How do you get a small helical protein to settle against a patch of long, flexible, positively charged side chains? That is the problem posed by this site on an OmpR/PhoB-type domain-containing protein from an Actinomycetes bacterium, where arginines and a lysine sit beside nonpolar residues and exposed backbone. The structures and binding changes described here all come from computation, not measurement.

The target sequence: MVETEISGDSRPTPLDIEVLRILVASAGKIVGRDFIARQSGLDSTCARRVDASLVAIRRWLGSDALITVRRRGWMLTSEGQETAETFLRQQVDTSQ

The starting binder, a 90-residue miniprotein: QSIYERFLKRLEKAKSAKDIENAIDNFYDDLEEEGLGEEANDAESELIRKGEIKAEWESPEEGARDAKKLAKRMEKLEKQGKFSAKKKNQ

The two are predicted to dock like this:
Amino acid sequence: MVETEISGDSRPTPLDIEVLRILVASAGKIVGRDFIARQSGLDSTCARRVDASLVAIRRWLGSDALITVRRRGWMLTSEGQETAETFLRQQVDTSQ
Amino acid sequence: QSIYERFLKRLEKAKSAKDIENAIDNFYDDLEEEGLGEEANDAESELIRKGEIKAEWESPEEGARDAKKLAKRMEKLEKQGKFSAKKKNQ
């Protein structure tokens, strides 16, 4: 068997962290994939990588924390903002 | 002529669920092209938080009803001088 790398499900990637920071900065407001990709330094051809980060973030924070706005993007709820800030604080402490 | 008038005219001509969805998508595209994307997101976010429109509408007719509420809100804010249309590349 080819060695299987431990998935990002248990550890956020740098992109996951940047996407989450963008969501927190815009908490309560809708943000779209292209905006997130641009703020994360991705070009338009890589914008779909943001989707993978959003899936992971929703899994970590819970589906009630990051709501999907049909055809528009995503929005952190007030509860999601608090959870996200705690998550980010924990990641900074471990990645220093 | 205005973005809001174009949206309503497309809805009047719509004959299918697909036509309704296209009209909604075109409305959002027009807002972005006029440089109103951030203002529209702010207004839409507020309406969702107030429970006046849904984040995930379940039918095209519901989506159109919610988009009309957004259009009214945007038109009101523009008349109040809270923003004006501007070029996207600014």

At the outset, the binder's second helix faces the target's R71 and R72. Its third helix runs along the target's G28, K29 and I30 and reaches V69 and M75, and the following loop lies beside the target's T68 to R70. Each design is compared with the parent sequence, meaning the best one up to that point.

The first design puts E21K on the binder, and predicted affinity decreases. E21, in the second helix, only grazes the target's R70 and R71. A lysine there would face two like charges, which may be why the model finds no convincing way to dock this design.

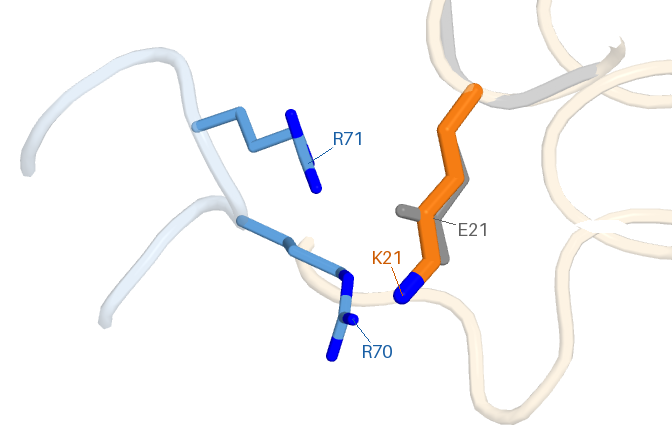
E21K laid onto the parent's pose near the target's R70 and R71, with the old side chain gray, the new one orange and target residues blue. These views use one predicted model apiece and draw its polar contacts as dashes; only those that persist from model to model count as bonds in the text.

With E75K, the binder is predicted to hold the target more firmly. This position in the binder's fourth helix has no lasting contact with the target before or after. Elsewhere, the binder's E44 now rests against the target's R72, but the contacts offer no clear cause. E75K joins the parent sequence.

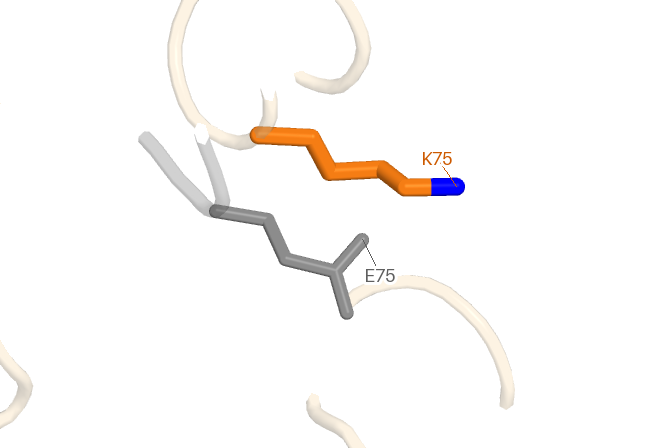
E75K, with no target residue close enough to draw.

Here is the call for N41S, E44N and E56R together: predicted binding is sharply down. In the parent's third helix, N41 hydrogen-bonds to the target's I30 backbone and R72, while E44 touches both residues and forms a salt bridge with R72. The binder's loop residue E56 touches the target's T68. The changes shorten two side chains, remove two negative charges and add a positive one. No reliable complex emerges, and any of the three could be responsible.

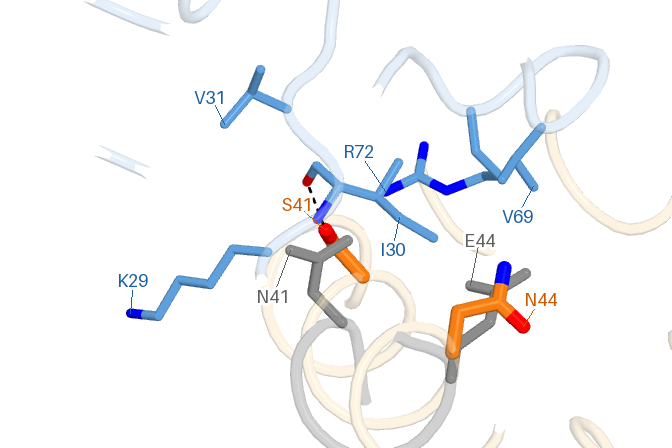
N41S and E44N with the target's K29, I30, V31, V69 and R72.

When E21D, Y28F and A71V are modeled together, the complex is greatly stabilized. The binder's E21 had been pairing with the target's R71; the shorter D21 pairs with R70 and lies against R71. F28, also in the second helix, sits against the target's R72 as the tyrosine did, while the binder's fourth-helix position 71 stays clear of the interface. This design alone cannot divide the credit, and all three changes enter the parent sequence.

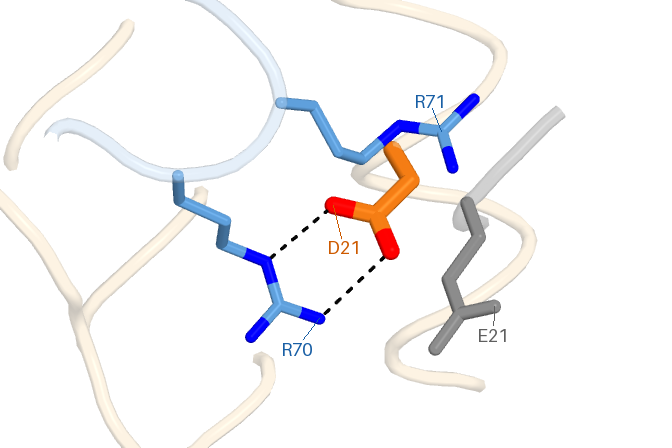
E21D with the target's R70 and R71.

So, E52V versus the parent sequence: the design is predicted to bind far more weakly. No dependable pose is found, yet E52, in the binder's loop, has no stable contact to lose. The contacts leave this result unexplained.

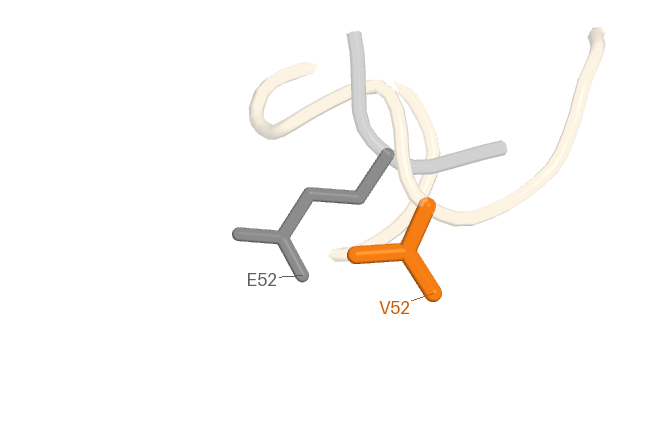
E52V, with no target residue near enough to show.

As for F28Y, the binder ends up binding much worse in the prediction. Both rings lie against the target's R72, but with tyrosine the binder's D21 switches its salt bridge from R70 to R71, and D42 no longer nestles against the target's K29. Perhaps the hydroxyl shifts how the helix sits. Since this reverses just one of the three changes adopted together, it suggests phenylalanine contributed to their gain.

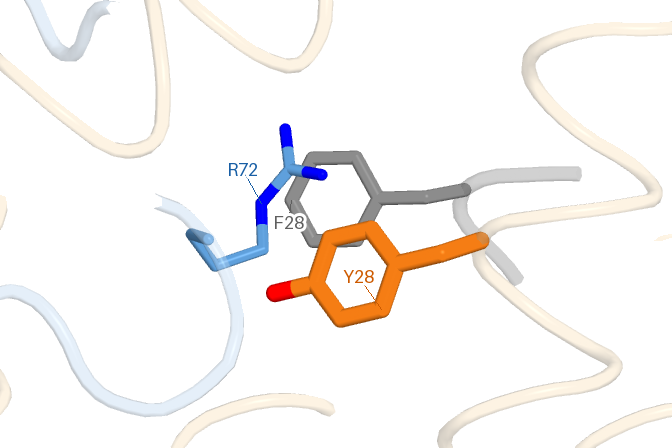
F28Y beside the target's R72.

E44Q on the binder brings a large decrease in predicted affinity. Glutamine is about the size of glutamate and still touches the target's I30, but it loses both the salt bridge and the close contact with R72. The binder's E32 pairs with R72 instead, apparently without compensating. The likely lesson is that position 44 needs its charge.

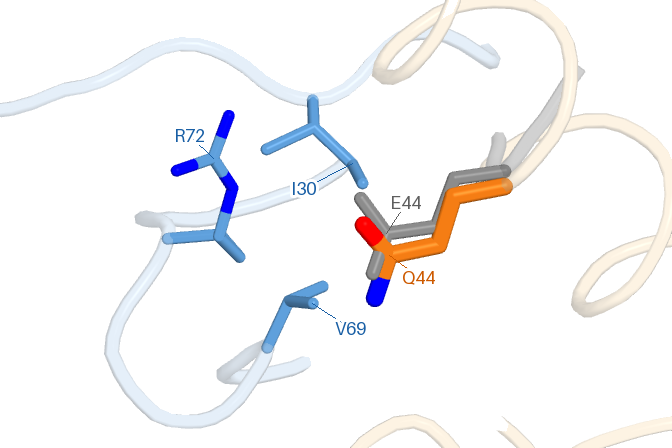
E44Q with the target's I30, V69 and R72.

With A17Q and F28W, the modeled binder holds the target much less firmly. A17, in the second helix, just brushes the target's R70, and glutamine finds no regular partner. Tryptophan still meets the target's R72, but the binder's D21 loses its hold on R70 and R71, and E56 comes away from R70. A bulkier ring could be displacing these contacts, though A17Q may share the blame.

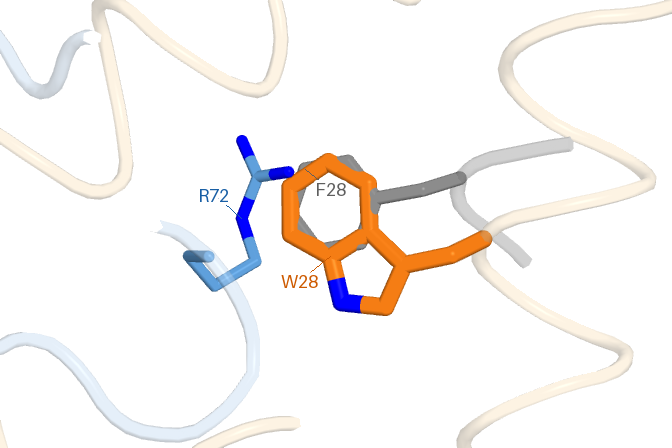
F28W beside the target's R72.

For K18E with E56D, the call is that predicted binding is up. The binder's position 18, in the second helix, stays out of contact. In the loop, E56 had leaned on the target's T68 and R70; D56 gives up T68 and adds a salt bridge to R70. That pairing is a plausible cause, although K18E also makes the binder more negative, which could suit this site. The parent sequence takes on both.

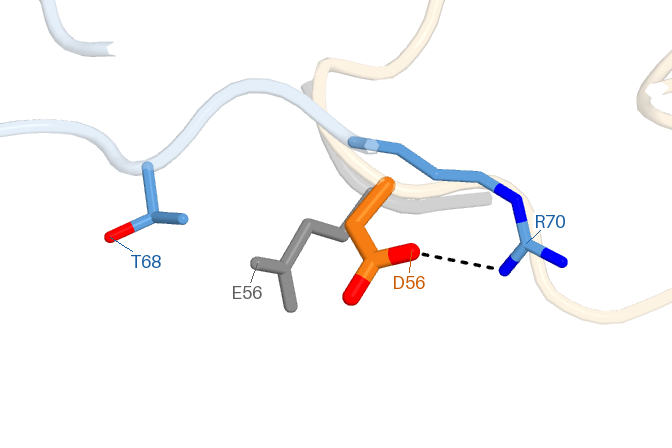
E56D with the target's T68 and R70.

When E44A, S45I and A55G are modeled, the complex is strongly destabilized. Alanine at 44 abandons the target's I30 and R72. S45, in the third helix, had hydrogen-bonded to the target's I30 backbone; isoleucine touches I30 and M75 but cannot make that bond. In the loop, glycine keeps A55's backbone bond to the target's R70 but loses its contact with V69. The binder's N41 also lets go of the I30 backbone, and D42 of K29. New contacts with the target's I67, T68 and R71 do not appear to cover these losses.

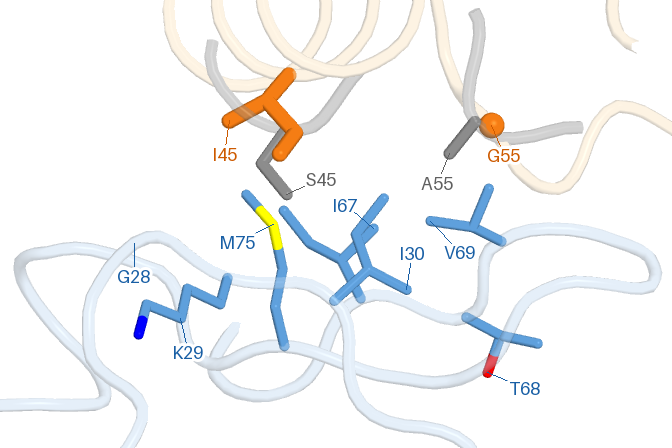
S45I and A55G with the target's G28 to I30, I67 to V69 and M75.

Against the parent sequence, S45R with A55G is predicted to bind far more weakly, and the model cannot place it with any certainty. Arginine brings bulk and positive charge where serine fitted against the target's K29 and I30, and glycine removes the methyl group that met V69. Both are plausible liabilities, and neither is tested alone.

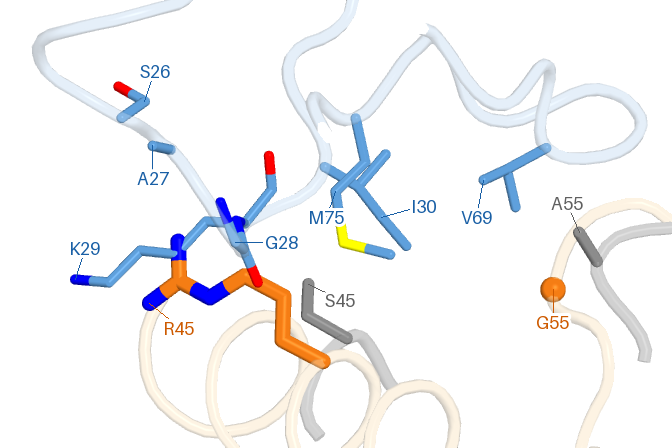
S45R and A55G laid onto the parent's pose near the target's S26 to I30, V69 and M75.

As for A17K, F28Y and E44A, predicted binding ends up much worse. K17 makes no lasting contact, Y28 touches the target's R71 as well as R72, and A44 hardly reaches I30. The binder's E44 salt bridge is gone, and E32 again steps in at R72. The binder's D21 also loses R70, while I48 and R49 leave the target's M75. This fits the earlier single changes at 28 and 44 but says little about lysine at 17.

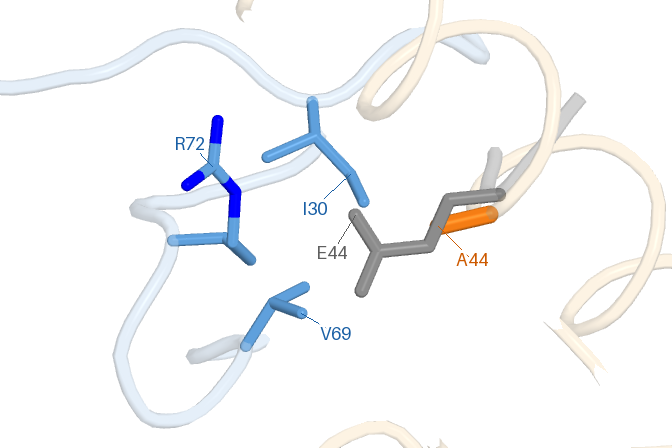
E44A with the target's I30, V69 and R72.

E52V is tried again, on a parent sequence that now carries K18E and E56D, and predicted affinity is roughly matched. Neither side chain has a regular partner on the target. The earlier drop may therefore depend on the surrounding sequence or reflect uncertainty in the prediction. The parent keeps E52.

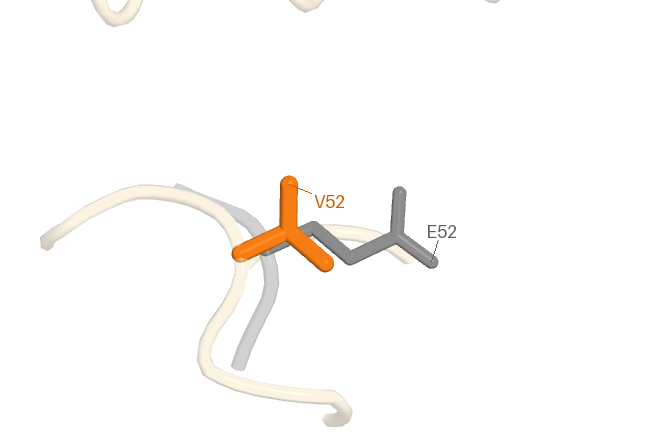
E52V in the later parent, with no target residue close enough to draw.

With D25E, the binder is expected to hold the target about as firmly. Either acid at this second-helix position forms a salt bridge with the target's R71, and the binder's D21 now pairs with R71 too. The flexible arginine probably accommodates both lengths. The parent keeps D25.

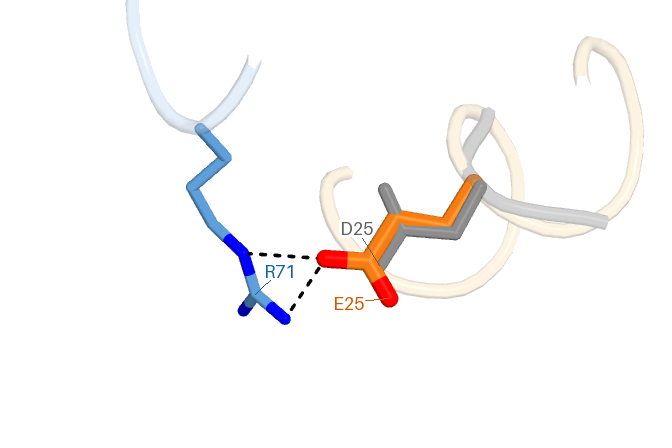
D25E beside the target's R71.

The call for R49L is that predicted binding is essentially flat. Leucine at this third-helix position loses arginine's hydrogen bond to the target's G28 backbone, keeps contact with G28 and M75, and reaches T77. The binder's S45 also meets M75. The added packing may offset the lost bond, and R49 stays.

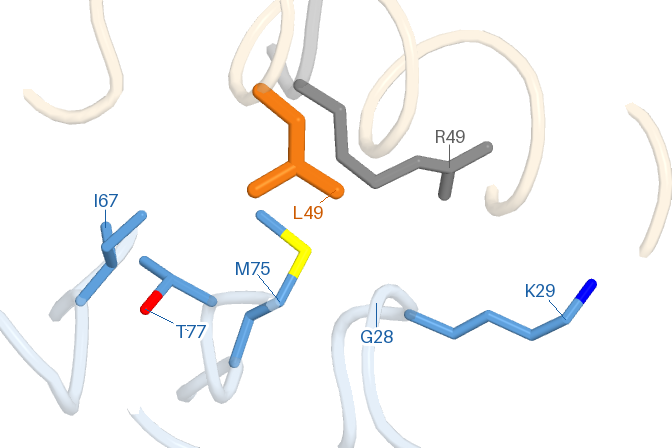
R49L with the target's G28, K29, I67, M75 and T77.

When A17V, F28L and A55M are modeled, the complex is severely destabilized, with no trustworthy pose. Valine adds bulk near the target's R70, leucine removes the flat ring against R72, and methionine puts a long side chain where alanine fitted against V69. Crowding or lost ring packing could explain it, but the changes cannot be separated.

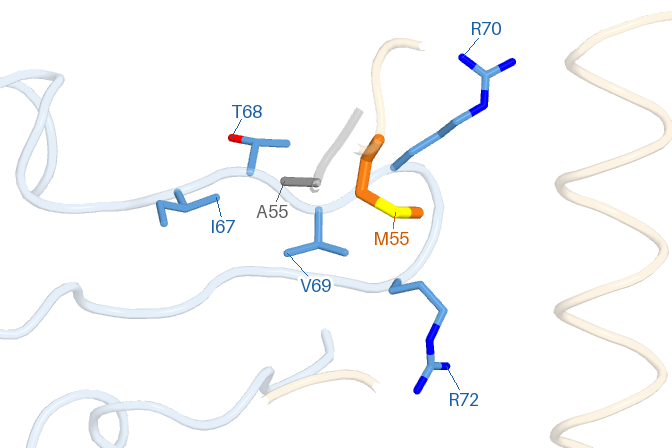
A55M laid onto the parent's pose near the target's I67 to R70 and R72.

The best design overall is the one that added K18E and E56D, carrying forward E75K, E21D, Y28F and A71V. It has a confidently modeled interface and is predicted to bind far better than the start.

Its sequence: QSIYERFLKRLEKAKSAEDIDNAIDNFFDDLEEEGLGEEANDAESELIRKGEIKADWESPEEGARDAKKLVKRMKKLEKQGKFSAKKKNQ

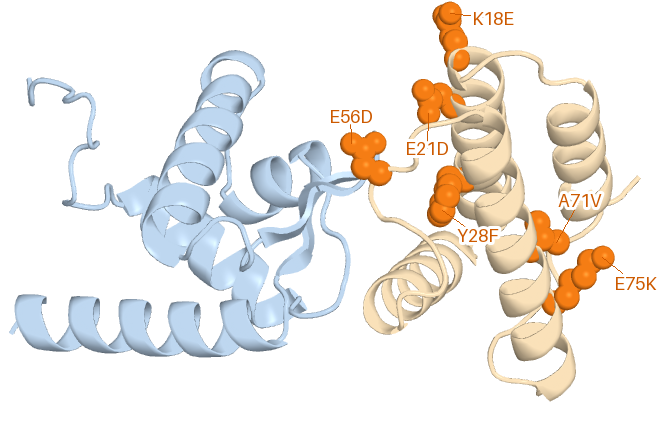
The final complex, with the target pale blue, the binder pale orange and side chains that differ from the start as orange spheres.

For this target, the predictions favor acids placed to meet each positive charge: the binder's D21 and D56 at R70, either acid at 25 for R71, D42 at K29 and E44 at R72. The case is clearest at 44, where even glutamine is costly. Against R72 they also favor phenylalanine at binder position 28, with direct evidence over tyrosine and only combined changes speaking against tryptophan and leucine.

The rest of the modeled interface relies on close fit. The binder's N41 and S45 hydrogen-bond to the target's I30 backbone, I48 covers V69 and M75, and A55 and W57 hold the backbone of R70, while position 49 accepts arginine or leucine. The predictions argue against neutralizing E44 or putting a positive charge at 21 and, more tentatively, against replacing the small residues at 45 and 55.